A lone tryptophan lies among helical leucines and a phenylalanine in the target, a Pseudomonas protein containing a restriction system Mrr-like N-terminal domain. The binder is a nanobody, altered through a series of candidates, each built on the running best and compared with it. All structures are computed, and every effect on binding is inferred from the modelled interfaces rather than measured.

Target sequence: MTNIEKFDEIASKLLSYLGATFPIPSNVGLGSLRLKESAKGTFDPVTETTTGGEPETEDEKYFTPTVAWLEQAGYIQKSKAGHHHGLVLTEKGLDLLGIAPSALTRQG

Starting nanobody sequence: QVQLQESGGGLVQPGGSLRLSCAASGSTISTYSMGWYRQPPGKQREWVATITSSGTTYYADSVKGRFAISRDNAKNTVYLQMNDLKPEDTAVYYCNALRYLAASWGQGTQVTVSS

In silico complex, binder last:
């Protein structure tokens, strides 16, 4: 898949997920979005070696940059509300999904 | 450009079921995140359900367990199965298609839940 297609896949999953959780900040990882994670290797502290793992997946490669871009572009933001931390949609993200509440619109 | 047309709305009694369809044309939906939204009378449009291009589904709490979104990429169509319908489900239901941070919307289909 192209870099743009991978970005779009992750962005769509993240925005849809956060649409379901708004306004509660959510700690989102690859598992939350059902993205593919590589198996981690086993570190042996005696030999200082790691054996068994898998290479980084494309999902792992593109996840953090996609989140960062969406935040910088203003679709999502980091937030804390009480004991909740994580990501939440901004007004721009809500507008993209067509779910902005009336308190955030300029309706008469 | 994808064009969307909803169908399957109508009048139904409380506790009844309806199946909405969203037929797409102009592009295949296989790479789109597809969603259902609704606008109750006199209220803002609200999100109902999403199915991503990979088949992952998400639901609003108000419909979880009663509604099921699905897609048939071969027929270029998305469905919303609505069970145990309640008067508060009365709304115009809209389908949308999201890809590359751009959304396309259908014209809507009316669902009325009344005795």
């Amino acid at each position: 898949m192209t870099n743009i297609e991978k970005f779009d896949e992750i962005a769509s999953k993240l925005l849809s997920y956060l649409g379901a959780t708004f306004p509660i900040p959510s700690n989102v990882g690859l598992g939350s979005l059902r993205l593919k994670e590589s198996a981690k290797g086993t570190f042996d502290p005696v030999t200082e070696t790691t054996t068994g793992g898998e290479p980084e997946t494309e999902d792992e490669k593109y996840f953090t940059p996609t989140v960062a871009w969406l935040e910088q572009a203003g679709y999502i933001q980091k937030s804390k509300a009480g004991h909740h931390h994580g990501l939440v949609l901004t007004e721009k993200g809500l507008d993209l999904l067509g779910i902005a509440p009336s308190a955030l619109t300029r309706q008469g | 450009q994808v064009q969307l047309q909803e169908s399957g709305g109508g009048l139904v009694q409380p506790g009844g079921s309806l199946r909405l369809s969203c037929a797409a044309s102009g592009s295949t939906i296989s790479t789109y995140s597809m969603g259902w939204y609704r606008q109750p009378p006199g209220k803002q449009r609200e999100w109902v359900a999403t199915i991503t291009s990979s088949g992952t589904t998400y639901y609003a709490d108000s419909v979880k367990g009663r509604f099921a979104i699905s897609r048939d990429n071969a027929k270029n169509t998305v469905y919303l199965q609505m069970n145990d319908l309640k008067p508060e489900d009365t709304a115009v239901y809209y389908c949308n298609a999201l890809r590359y941070l751009a959304a396309s919307w259908g014209q809507g289909t009316q669902v009325t839940v009344s005795s």

Numbering is sequential along each chain and follows no antibody scheme. At the outset, the nanobody's CDR2 lies along the target helix bearing Lys13, Ser16 and Tyr17, while CDR3 reaches the target's Asp8 and the hydrophobic group around Trp69. Framework residues cover the target segment from Leu97 to Ser102.

Set against the starting design, phenylalanine in place of Tyr58, in CDR2, is predicted to bind equivalently. The tyrosine rests on the target's Ser16 and Tyr17, whereas the phenylalanine meets Lys13 and Leu33. The hydroxyl appears dispensable, but exchanging one set of neighbours for another brings no advantage, and the starting design stands.

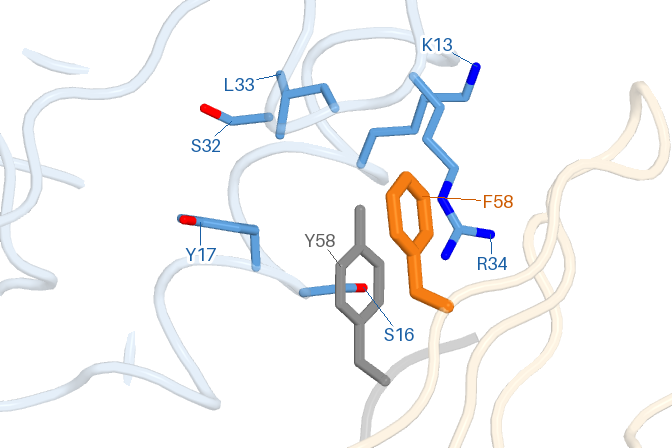
Phenylalanine (orange) in place of Tyr58 (gray), with target residues including Lys13, Ser16, Tyr17 and Leu33 in blue. Throughout, dashed lines are the polar contacts of just the one model drawn; some don't hold up in repeat predictions, and the text doesn't count them.

With leucine in place of Tyr58, the binder's modelled hold on the target is stronger. Leucine lies against the target's Lys13, Leu33 and Arg34, and a branched aliphatic group may fit among these side chains better than either flat ring. Elsewhere, the binder's Ser33 gains a hydrogen bond to target Ser12 and its Arg45 and Trp47 add packing, although Ser54 loses its bond to target Lys13 and Thr50 and Thr56 give up some packing. This candidate becomes the running best.

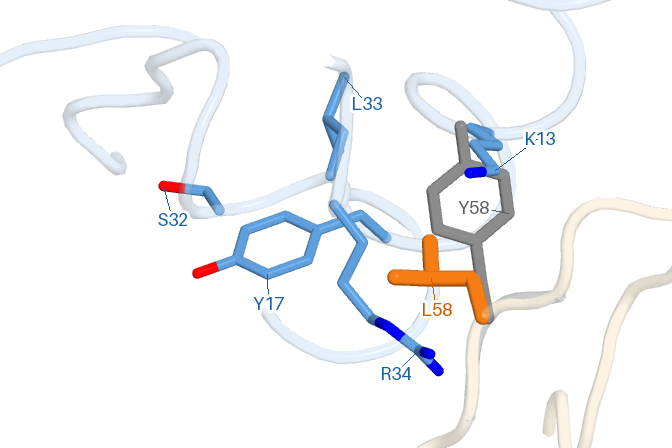
Leucine in place of Tyr58 near target Lys13, Leu33 and Arg34, with the earlier binder superimposed on the new pose.

Predicted affinity with glutamate in place of Leu98, in CDR3, falls far below that of the running best. The leucine sits against the target's Ser12 and Leu96, while the mutant cannot be placed on the target with any confidence. Burying a carboxylate beside a leucine would plausibly be costly, but there are no reliable new contacts to confirm this. Leu98 stays.

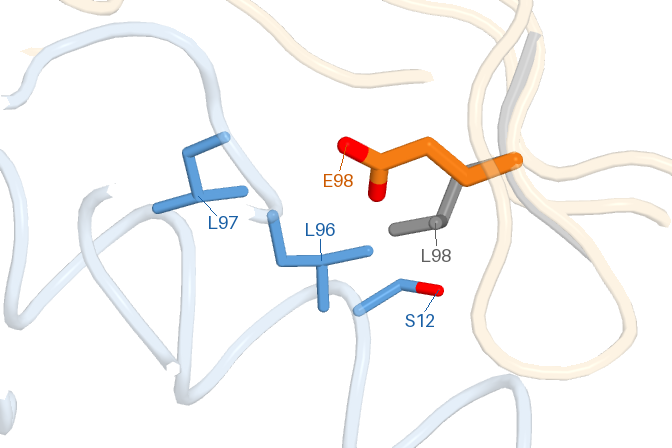
Glutamate in place of Leu98, superimposed on the earlier pose beside target Ser12, Leu96 and Leu97.

If the binder takes on tryptophan in place of Thr57, in CDR2, its engagement with the target is expected to be greatly enhanced. Threonine offers the target's Arg34 a hydrogen bond. Tryptophan bonds to that residue through its backbone and also packs against it. A broad, electron-rich indole is a natural partner for arginine, which probably accounts for the gain. The mutation joins Leu58 in the running best.

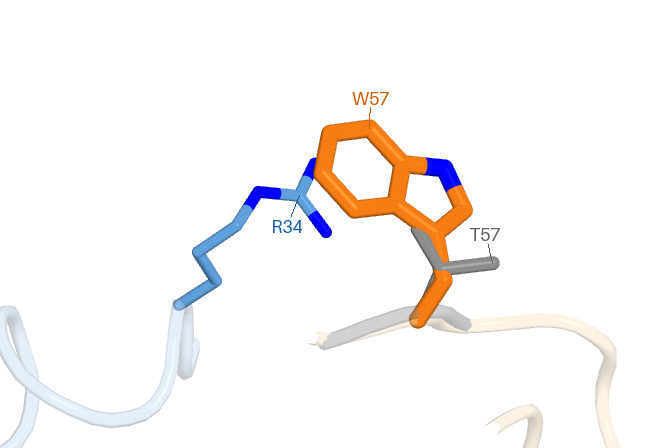
Tryptophan in place of Thr57, next to target Arg34.

The mutant with histidine in place of Ser54 is predicted to bind less avidly than the running best. This CDR2 serine now hydrogen bonds to the target's Glu9 through both backbone and side chain. Histidine gives up those bonds and instead touches Met1, at the target's N-terminus. A small hydroxyl seems better matched to the carboxylate, and serine is retained.

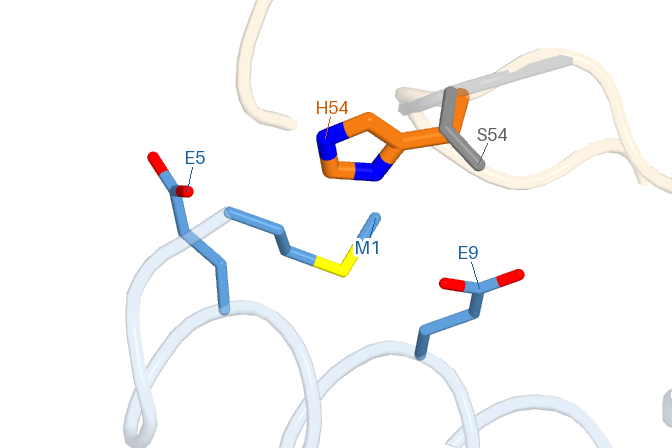
Histidine in place of Ser54, with target Met1, Glu5 and Glu9.

Consider next proline in place of Leu101, in CDR3, which hurts predicted binding. Leucine nestles among the target's Phe7, Trp69, Leu70, Tyr75 and Leu96, whereas the short proline ring only grazes Tyr75 and Leu96. The binder's Tyr100 moves onto target Phe7 and Leu70 but loses its packing on Ile4 and its backbone bond to Asp8. In CDR2, Thr56 gains a bond to target Glu9 as the Ser54 backbone loses one. These adjustments apparently fail to make up for the leucine, which is kept.

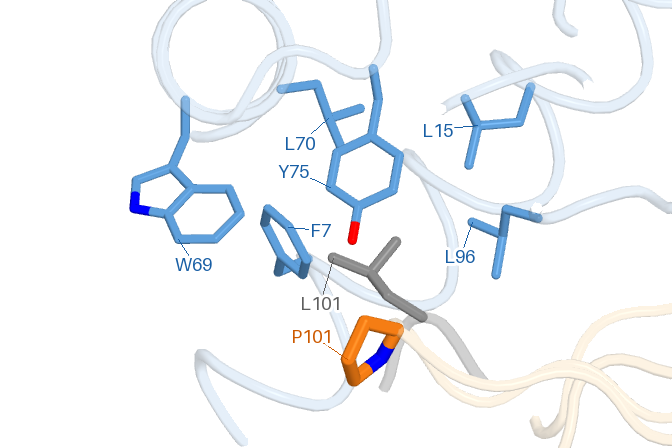
Proline in place of Leu101, among target Phe7, Trp69, Leu70, Tyr75 and Leu96.

Compared with the running best, glycine in place of Leu101 is computed to be far worse. It too scarcely reaches the target's Tyr75 and Leu96, and no other residue steps in. Since the rigid and the flexible replacement both lose ground, the likeliest common cause is the missing hydrophobic bulk. Leu101 again remains.

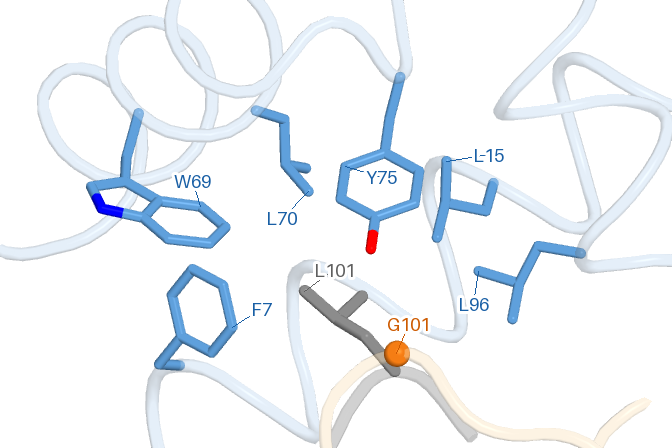
Glycine in place of Leu101, facing target Phe7, Trp69, Leu70, Tyr75 and Leu96.

In the variant with leucine in place of Ala103, the predicted hold on the target is essentially unchanged. This CDR3 alanine only brushes the target's Leu96, while leucine extends to Leu97. However, the binder's Trp105 loses its own contact with Leu97, and its Leu98 and Arg45 part from target Leu96 and Ile99, respectively. The added bulk seems merely to redistribute packing, and it is not adopted.

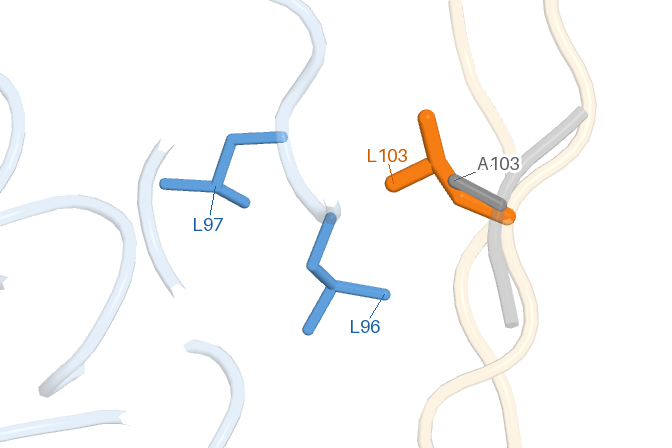
Leucine in place of Ala103, beside target Leu96 and Leu97.

Modelled affinity with histidine in place of Arg99, in CDR3, stands below that of the running best. Both residues make only marginal contact with the target's Asp8, so the contacts do not explain the decline. Loss of positive charge near an aspartate is one possibility. The arginine stays.

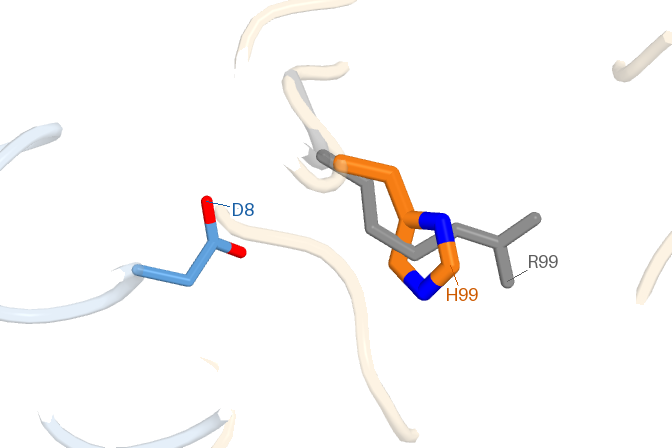
Histidine in place of Arg99, near target Asp8.

Should the binder carry arginine in place of Ser33, in CDR1, its engagement will likely be severely impaired. Serine hydrogen bonds to the target's Ser12, whereas arginine merely presses against it, and the nanobody shifts position. The backbone bonds from Ser54 to target Glu9 and from Trp57 to target Arg34 disappear, as does the packing of Leu98 on target Ser12. There is probably too little room for so long a side chain, and Ser33 is kept.

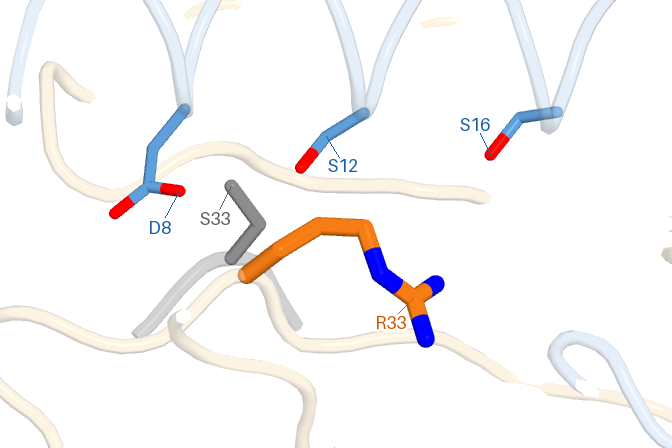
Arginine in place of Ser33, with target Asp8, Ser12 and Ser16.

The mutant bearing tyrosine in place of Trp57 is expected to bind much less avidly than the running best. Tyrosine hardly touches the target's Arg34, losing both the packing and the backbone bond. The binder's Ser33, Thr52 and Ser54 also lose contacts with target Ser12 and Glu9, though framework Tyr37 and Arg45 gain some. Aromatic character alone seems insufficient, so tryptophan remains.

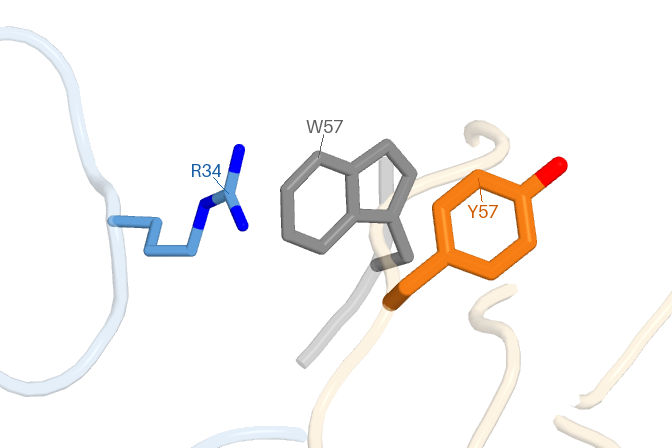
Tyrosine in place of Trp57, next to target Arg34.

We turn to isoleucine in place of Thr52, in CDR2, which greatly weakens predicted binding. Both side chains lie against the target's Glu9 and Lys13, and the only contact lost is between the binder's Leu58 and target Arg34. That hardly explains so large an effect, although a bigger, wholly nonpolar group may be unwelcome between charged residues. The mutation is discarded.

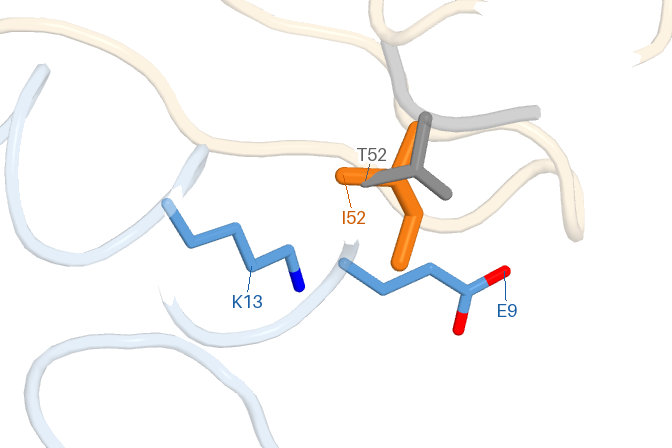
Isoleucine in place of Thr52, beside target Glu9 and Lys13.

Relative to the running best, alanine in place of Thr50 is far worse in the prediction. This CDR2 threonine now hydrogen bonds to the target's Ser16, which alanine cannot do and barely reaches. The Ser54 backbone also releases target Glu9 and Leu58 leaves target Arg34, while Thr56 gains packing on target Lys13. The hydroxyl may help hold the whole loop in position, and Thr50 is retained.

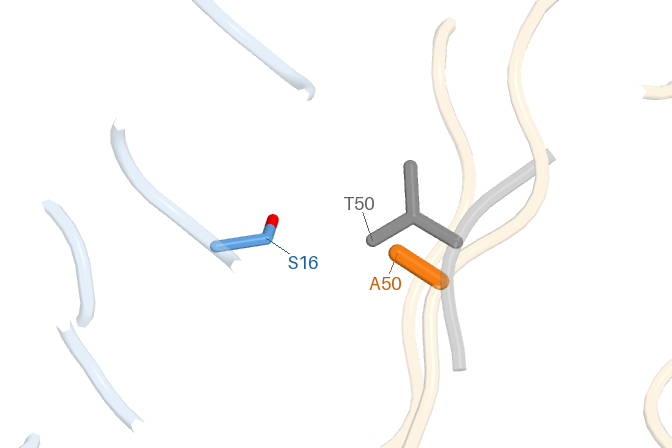
Alanine in place of Thr50, opposite target Ser16.

With isoleucine in place of Thr56, also in CDR2, the computed hold on the target is much weaker. A hydrogen bond to the target's Lys13 gives way to simple packing, and the Ser54 backbone loses target Glu9, though framework Tyr37 picks up target Leu97. The lysine's charged tip presumably favors an oxygen partner, so threonine stays.

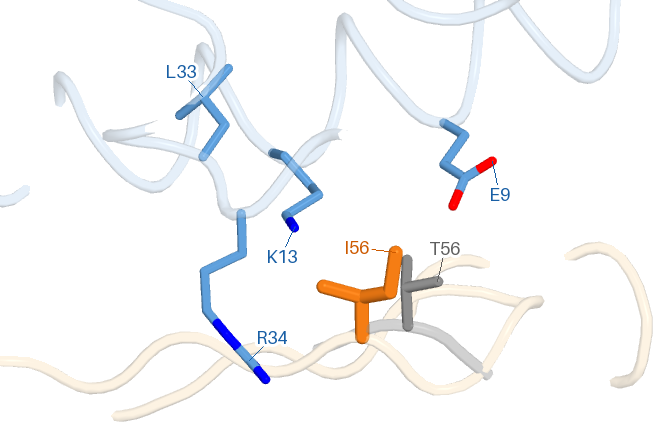
Isoleucine in place of Thr56, with target Glu9, Lys13, Leu33 and Arg34.

Predicted affinity after placing proline in place of Thr50 lies far below that of the running best. Like alanine, proline forfeits the hydrogen bond to the target's Ser16. The binder's Arg45, Trp47 and Thr52 lose packing, while its Ser54 and Trp57 gain contacts with target Lys13 and its Gln44 bonds to the backbone of target Ser102. The missing hydroxyl is the shared suspect, though proline may also distort the strand. It is not carried forward.

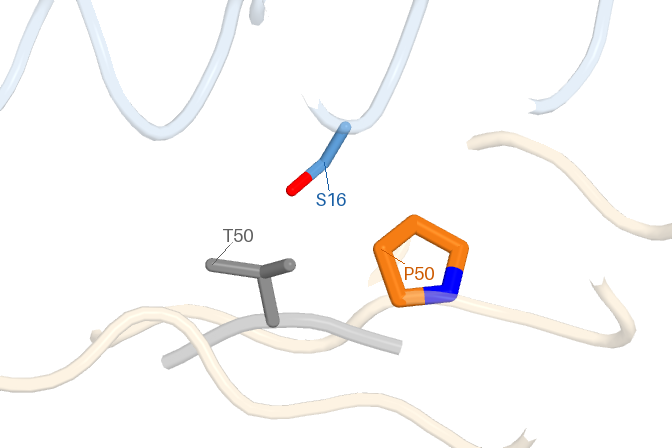
Proline in place of Thr50, opposite target Ser16.

If the binder takes on arginine in place of Tyr100, in CDR3, its engagement is expected to be enhanced. Tyrosine packs against the target's Ile4 and Asp8 and bonds to Asp8 through its backbone. Arginine keeps only the backbone bond, so the contacts leave the gain unexplained. Attraction to this acidic stretch of helix is plausible, but no salt bridge appears. This candidate becomes the running best.

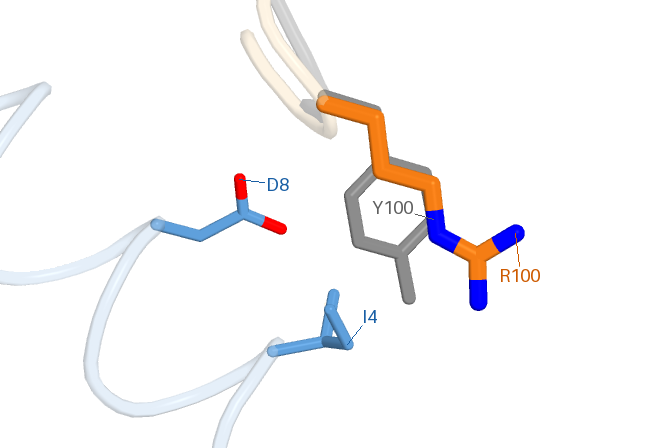
Arginine in place of Tyr100, near target Ile4 and Asp8.

The mutant with threonine in place of Trp57, which restores the original residue, is predicted to bind far less avidly than the running best. Threonine hydrogen bonds to the target's Arg34 through both backbone and side chain, yet lacks the packing of the indole. Taken with the tyrosine result, this suggests that covering the arginine matters more than adding a hydrogen bond. Trp57 is kept.

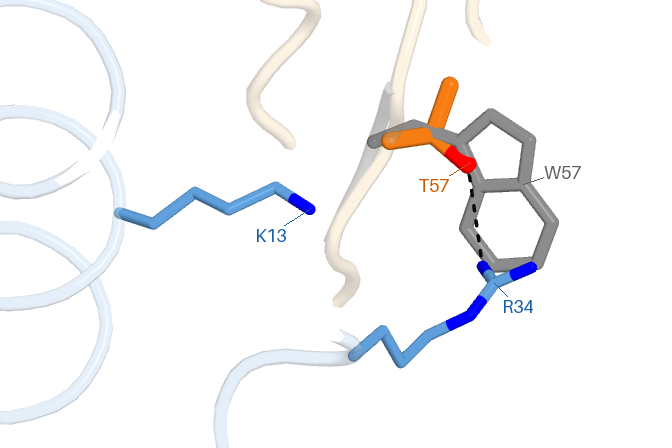
Threonine in place of Trp57, with target Lys13 and Arg34.

The best design overall combines Trp57, Leu58 and Arg100. It is predicted to bind far better than the starting nanobody, and its interface is modelled with confidence.

Final sequence: QVQLQESGGGLVQPGGSLRLSCAASGSTISTYSMGWYRQPPGKQREWVATITSSGTWLYADSVKGRFAISRDNAKNTVYLQMNDLKPEDTAVYYCNALRRLAASWGQGTQVTVSS

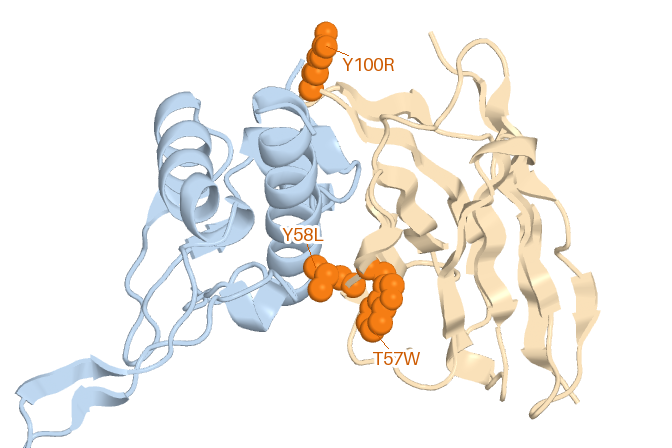
The final complex, with the target in pale blue, the binder in pale orange and the side chains that differ from the start as orange spheres.

For this target, the predictions favor hydrophobic anchors on either side of a closely fitted polar centre. On one side, the binder's Trp57 covers target Arg34, with Leu58 alongside against target Lys13 and Leu33. On the other, its Leu101 fills the hollow around target Trp69 and its Leu98 rests on target Leu96, while framework residues cover Leu97 to Ser102. Between the anchors, small hydroxyl-bearing residues are preferred: binder Ser33, Thr50, Ser54 and Thr56 bond to target Ser12, Ser16, Glu9 and Lys13, respectively, with Thr52 lying among them. Arginine is favored at binder positions 99 and 100, near target Asp8, though the reason is uncertain. The models argue against making the small polar residues bulkier or nonpolar, shrinking the side chains at 57 or 101, and placing a negative charge at 98, and they show no benefit from leucine at 103.